A tryptophan sits on a strand of this target, a ChrR-like cupin domain-containing protein from Gammaproteobacteria, offering its broad indole ring as a surface to rest against. The starting design, a 94-residue minibinder, met it with a valine, a glutamate and a glutamine. All structures and binding effects here were computed rather than measured, and they may be mistaken.

Target sequence: MARPHIEFLQNQSLPWEPEELLPGAWTRTLSVDDETGACTLLSKMDPGLHFEQGSRIAADEEFYVLSGCYYLNGYEYAEGCYGFYPAGHPRAGAYSSEGAVILRFFDSRPRLMASDEPAPDDRAPAIPFVDTYRMVWDRSVLDYRLNHLACGRKILRIDPITQQKTFLFMTAPQTHPTNWRGPKEHHPTPEEAFLIAGDLTGEYGTMRPGSYFWRPPGIPHGPYGSRGGSLSLIRFVGGAHVNHWSSDQHHFDYKQAYQPVLPPELEEIAQPPLPLESPY

Starting binder: DEQQELDDAIAGAQAALDRARELLASASEEQREYLERVIAALEQLLAALRAGKAPRSTRLIVFLRSPDGSAGDVFEYRGGHPHASLQVWDDDDR

Structure prediction before any mutation:
Amino acid sequence: MARPHIEFLQNQSLPWEPEELLPGAWTRTLSVDDETGACTLLSKMDPGLHFEQGSRIAADEEFYVLSGCYYLNGYEYAEGCYGFYPAGHPRAGAYSSEGAVILRFFDSRPRLMASDEPAPDDRAPAIPFVDTYRMVWDRSVLDYRLNHLACGRKILRIDPITQQKTFLFMTAPQTHPTNWRGPKEHHPTPEEAFLIAGDLTGEYGTMRPGSYFWRPPGIPHGPYGSRGGSLSLIRFVGGAHVNHWSSDQHHFDYKQAYQPVLPPELEEIAQPPLPLESPY
Amino acid sequence: DEQQELDDAIAGAQAALDRARELLASASEEQREYLERVIAALEQLLAALRAGKAPRSTRLIVFLRSPDGSAGDVFEYRGGHPHASLQVWDDDDR
């Protein structure tokens, strides 16, 4: 089963569950493809976590540190640091003295590999460490119809085969006029996003830090606005991004109530974003 | 080195604060609340940096934009593993 439409979930609505891949860590699963096991999750590292043993995971992984600091493979991943580990990439020396929360993406079911299990052939090259605070925002826009968001990107990865893309996305603050109407868009790639900082309002309510969506292909969405600006991590999954824009304009309201589209199991626990600062 | 990172953070935060104050002087009522919160956050960060007392957990990301969208700044600060940057844009520079 392809991942269901989740738009949007506040991650704090989910319980933390013990992490199988790393003792001393906890998981919130944000979305899962039940057939392949591909998933997006948060990992919480307890303060004092220390695990010297080497391991390998049977799936490609991208990860981004949301808070705290996590040491792995001799790299110090502070908040805002990113990496890509292909399936079978060695992992050793995990440690976090103050704790950390990490956003993680797996392209298939993550499982620990046996010590003698051969690594997959034709692995994509690792991106061992990127500090996104040292990158420059690219304000060259893909489409003028995004001008109402005054947006920019930091490209973290483009898959050399599928052309799927992972990037940070910023919007600068703006105030749309009363009764402003704006564009909708749709595209054939699924999209997922995690809001890291600020606010972003659309037809499902106002996303705040810790808000997450997975949007299946072809679903029209927008328009958007942000009073305080926003920072999110976005993935266009499985293919090159091709965007299509509505010819008509649609209602926008900064006060849009939280009204998510969720699978049944999440509907019962979903709550709007809290106004308090404890986002992840 | 650590002193240079601190000096850069102070300079960047001060430049962002100066820009936020300029924007507040001509802000619409809708933008005023946001800019006042940004100014307060930058003032607090600067005071802490100058006193050598910024908490390791501090993070501040500020997005500024002129009302017509032609100019702006992004200021980013991370405590603990300090890095600060200010990226300025002006559409007339294209």

## Trial 1: R78→E

The binder's R78, on its second strand, lay against target A78, E79 and Y133, hydrogen-bonded to the E79 backbone and formed a salt bridge with D131. One would expect the R78→E variant to bind far more weakly than the starting design, which remained the incumbent. No reliable pose emerged, probably because a negative charge now faced the acidic D131 and E79.

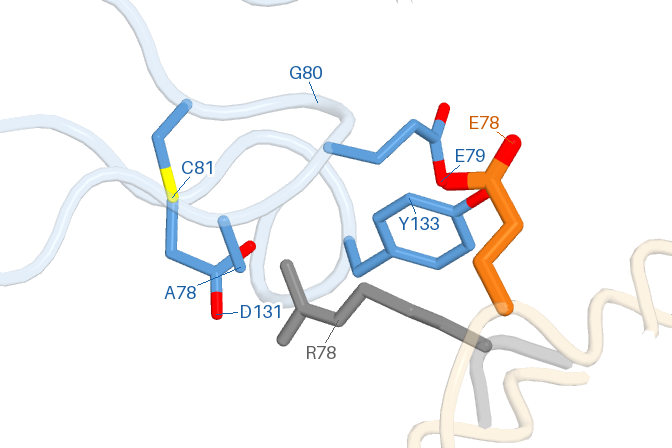
R78→E overlaid on the earlier pose, with the old side chain gray, the new one orange and target residues, including E79, D131 and Y133, blue. Here and below, any dashes link polar atoms that lie close in one sampled model; only those that persist from model to model count as bonds in the text.

## Trial 2: R65→K

On the binder's first strand, R65 rested against target A150 and A172. With R65→K, the predicted hold on the target was looser. Lysine kept both contacts and added target P173 and Q174, so lost packing did not explain the result. Arginine's flat, longer-reaching tip may suit this spot better.

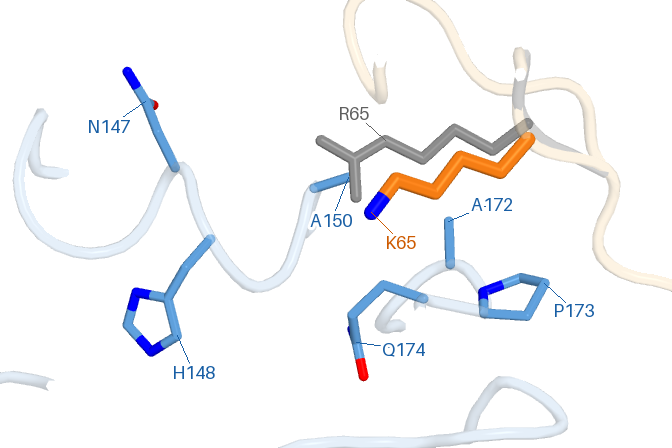
R65→K beside target A150, A172, P173 and Q174.

## Trial 3: F63→S + H81→K

Binder F63 nestled among target M170, P173, G229 and S230, while the binder's loop residue H81 touched target C69, E76 and A78 and hydrogen-bonded to that glutamate. Introducing F63→S + H81→K greatly decreased the predicted affinity.

The pose shifted, leaving serine against target A172 and lysine in a salt bridge with target E76. Removing a large hydrophobic ring is a plausible cause, though neither substitution was tested alone.

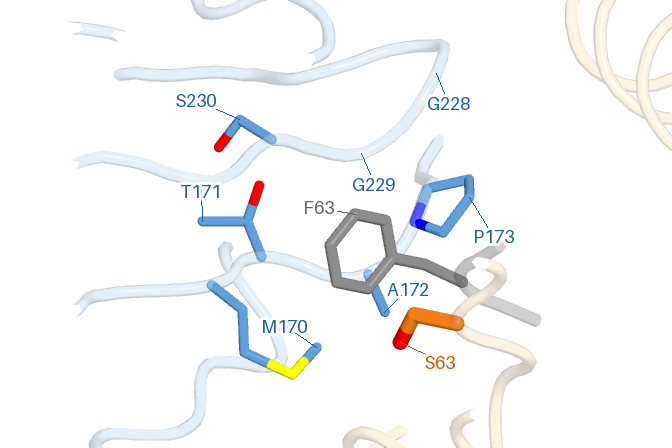
F63→S with target M170, A172, P173, G229 and S230.

## Trial 4: R65→V

This substitution put a short, branched side chain where the binder's arginine had met target A150 and A172. Modelled binding with R65→V worsened. Valine reached only A172. Together with the lysine result, this suggested that neither a small hydrophobic group nor positive charge alone could stand in for arginine.

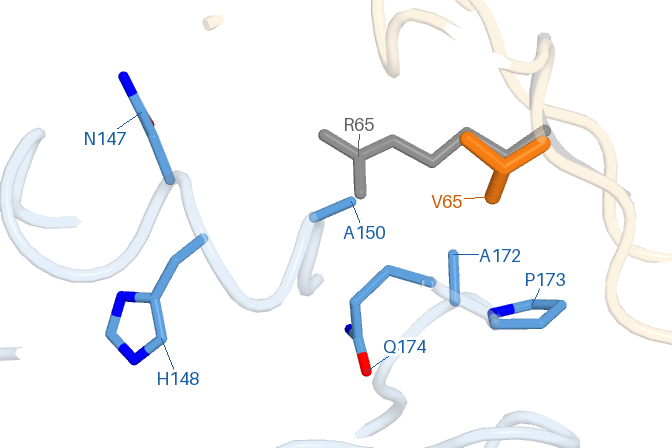
R65→V near target A150, A172 and P173.

## Trial 5: H81→N

Binder H81, which touched target C69, E76 and A78, was now replaced on its own. Bearing H81→N, the binder was predicted to bind more strongly, and it became the incumbent.

Asparagine only grazed target E76 and A78, giving up histidine's hydrogen bond. Elsewhere, binder R65 gained a hydrogen bond to the backbone of target P173. A smaller loop residue may have let the rest of the binder settle more comfortably.

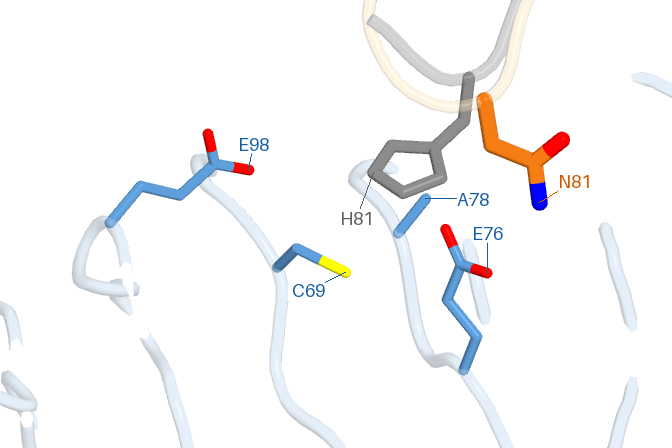
H81→N with target C69, E76, A78 and E98.

## Trial 6: Y34→L + F63→I

Y34, on the binder's second helix, leaned on target P173 and G228 and hydrogen-bonded to the G228 backbone. Binder F63 covered the adjoining target patch, now including L231. One would expect the Y34→L + F63→I variant to bind much more weakly than the incumbent.

It could not be placed on the target with confidence. Aliphatic side chains lack both the flat rings and tyrosine's hydroxyl, which may explain the loss, although the two effects could not be separated.

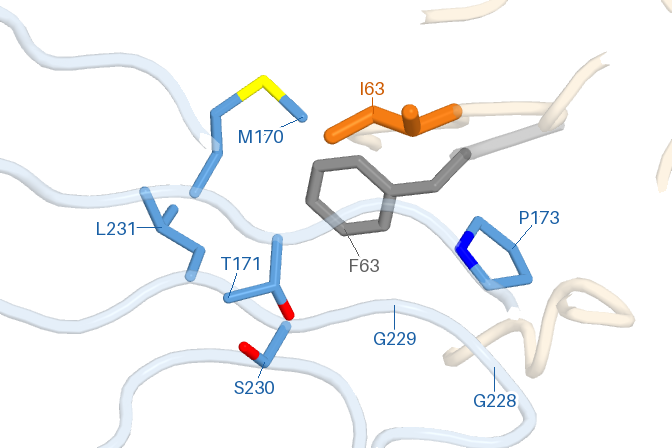
F63→I overlaid on the earlier pose, near target M170, P173, S230 and L231.

## Trial 7: A71→G + D90→S

Neither A71, on the binder's second strand, nor D90, on its third, had a lasting contact with the target. With A71→G + D90→S, the computed hold was tighter, and both joined H81→N in the new incumbent.

Glycine made no steady contact, and serine just brushed target R139. Binder D91 recovered a salt bridge with R139 seen in the starting design, while binder H83 lost its hydrogen bond to the backbone of target Y133. Removing the adjacent negative charge might have helped position D91, but the glycine could equally have contributed.

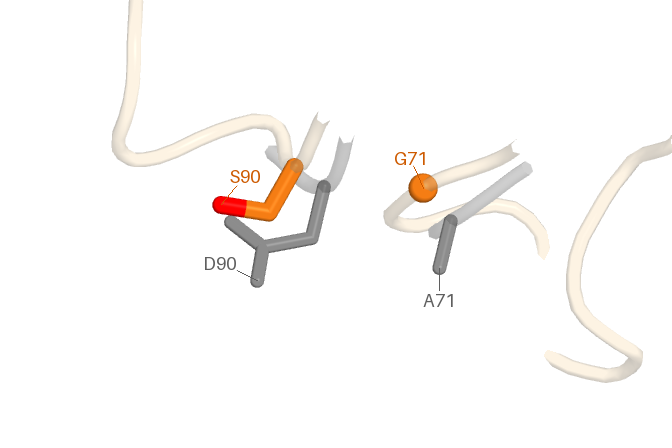
A71→G + D90→S, with no target residue near enough to draw.

## Trial 8: L64→F

L64, on the binder's first strand, made only glancing contact with target P173. Introducing L64→F decreased the predicted affinity. The ring merely skimmed target A172 and P173, while binder R65 and W89 lost contact with A172. The added bulk seems to have disturbed the surrounding fit for little return.

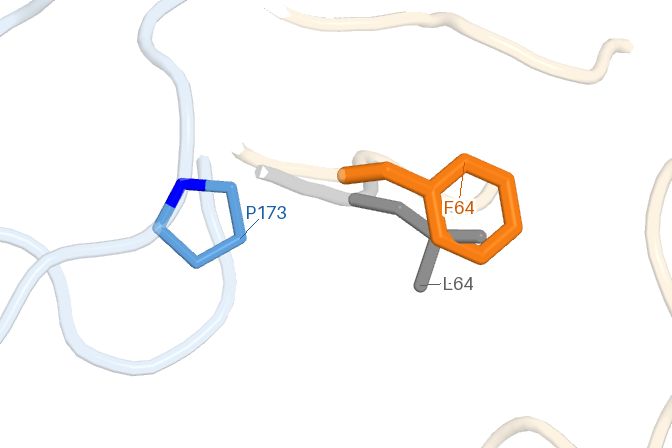
L64→F beside target P173.

## Trial 9: V74→A

Binder V74, on the second strand, sat against the target's tryptophan, W137, and against M170. Predicted binding with V74→A held about level, and the incumbent kept its valine.

Alanine scarcely reached W137, but binder F63 picked up that ring while leaving target P173, and binder I61 met target A197. This repacking may have made up for the smaller side chain.

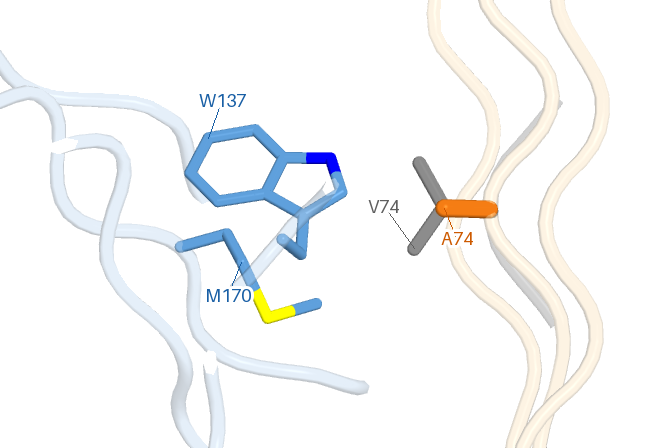
V74→A with target W137 and M170.

## Trial 10: Q31→H + F63→W

Binder Q31, on the second helix, hydrogen-bonded to target T175, and binder F63 occupied the patch around target M170 and P173. Bearing Q31→H + F63→W, the binder was expected to bind less strongly.

Histidine traded the T175 bond for contact with P173. Tryptophan kept phenylalanine's partners and added target A197, yet binder R65 lost its bond to the P173 backbone. The missing hydrogen bonds may have outweighed the extra packing, with either substitution potentially responsible.

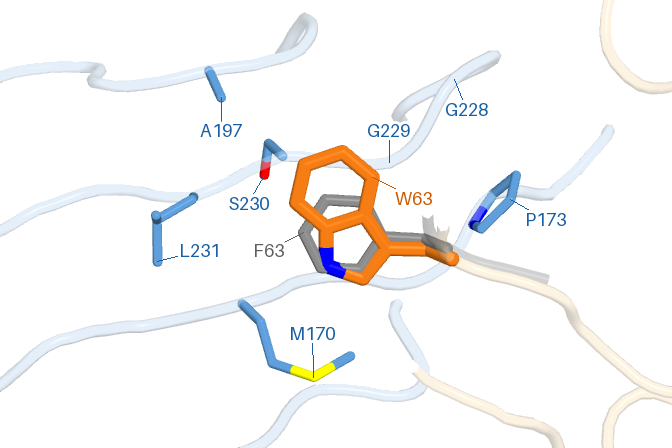
F63→W among target M170, P173, A197 and L231.

## Trial 11: H83→D + R94→H

H83, on the binder's third strand, lay against target Y133 and hydrogen-bonded to R134. The binder's terminal R94 bonded to target N147 and touched R139, despite their like charges. One would expect the H83→D + R94→H variant to bind far more weakly than the incumbent.

Aspartate hardly met Y133 or R134, and the new histidine found no steady partner. Both changes looked electrostatically sensible beside target arginines, but the shorter side chains apparently gave up useful contacts. Their individual costs remained unknown.

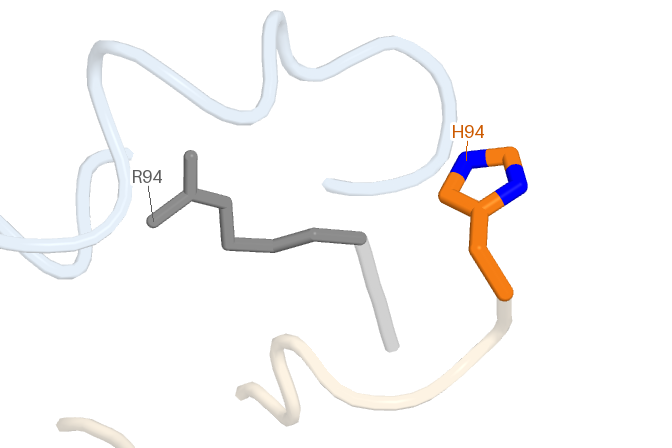
R94→H, with the old binder overlaid on the new pose and no target residue close enough to draw.

## Trial 12: E30→R

E30, on the binder's second helix, rested against target R227. With E30→R, the modelled hold was far looser. No dependable pose was found. Although the glutamate had formed no salt bridge, reversing its charge probably set up repulsion with R227.

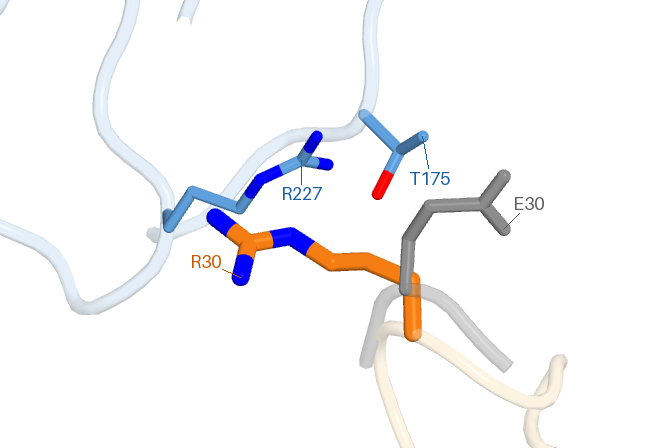
E30→R overlaid on the earlier pose, near target T175 and R227.

## Trial 13: R65→K

This substitution returned in a different setting, since binder R65 now touched target P173 and bonded to its backbone, besides meeting A150 and A172. Introducing R65→K sharply decreased the predicted affinity.

Lysine made only faint contacts there, and binder Y34 lost its bond to target G228. The penalty exceeded that in trial 2, perhaps because there was now a backbone hydrogen bond to lose at position 65.

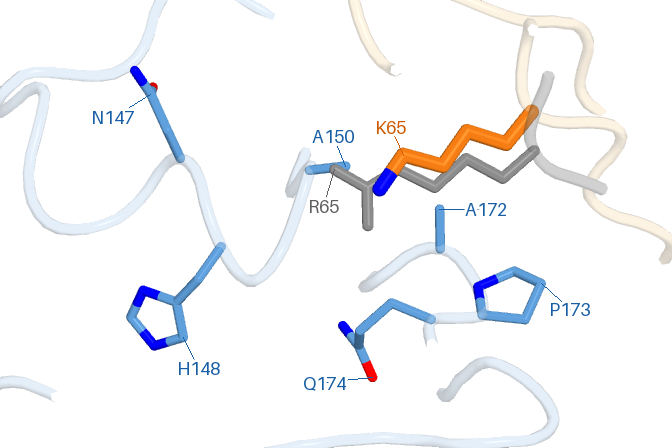
R65→K with target A150, A172, P173 and Q174.

## Trial 14: Y77→F

Y77, on the binder's second strand, only brushed target Y133. Computed binding with Y77→F worsened greatly. Phenylalanine brushed Y133 too, while binder E5 lost its salt bridge with target R134 and binder R65 left target A172. The local contacts did not explain why one hydroxyl mattered so much.

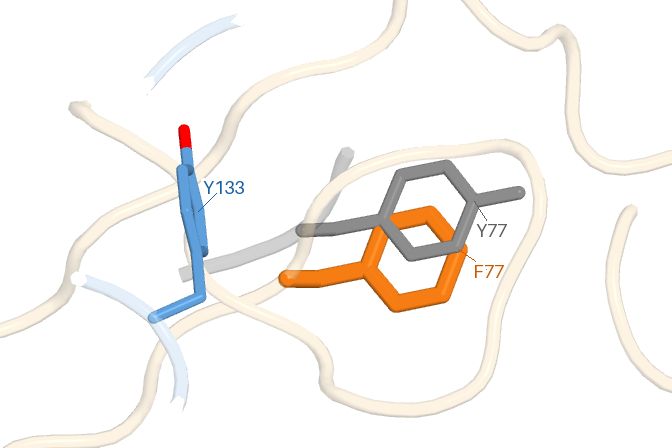
Y77→F beside target Y133.

## What this target wants

The best design came from trial 7. It carried A71→G + H81→N + D90→S and was predicted to bind far better than the starting design.

Final binder: DEQQELDDAIAGAQAALDRARELLASASEEQREYLERVIAALEQLLAALRAGKAPRSTRLIVFLRSPDGSGGDVFEYRGGNPHASLQVWSDDDR

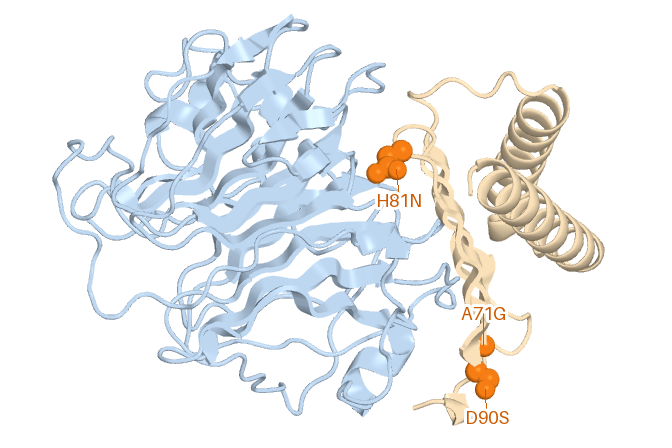
The final complex, with the target pale blue, the binder pale orange and the substitutions A71→G, H81→N and D90→S marked as orange spheres.

The predictions favor an aromatic patch supported by well-matched charges. Binder Y34 and F63 covered the surface around target P173, although both were changed only in paired substitutions. Target W137 was met by binder V74, where alanine was tolerated, and by the untested binder residues E76 and Q87.

Single substitutions gave the clearest preferences on the binder: arginine at 78 facing target D131, arginine at 65 reaching the target P173 backbone, glutamate at 30 beside target R227, tyrosine at 77 and asparagine at 81. Glycine at 71 and serine at 90 were favored as a pair, as was keeping H83 and R94.

The predictions argue against reversing the binder's charge at 30 or 78, shortening R65, placing a ring at 64 or removing the Y77 hydroxyl. They also caution against enlarging side chains simply to add contact, since every substitution carried forward made a residue smaller.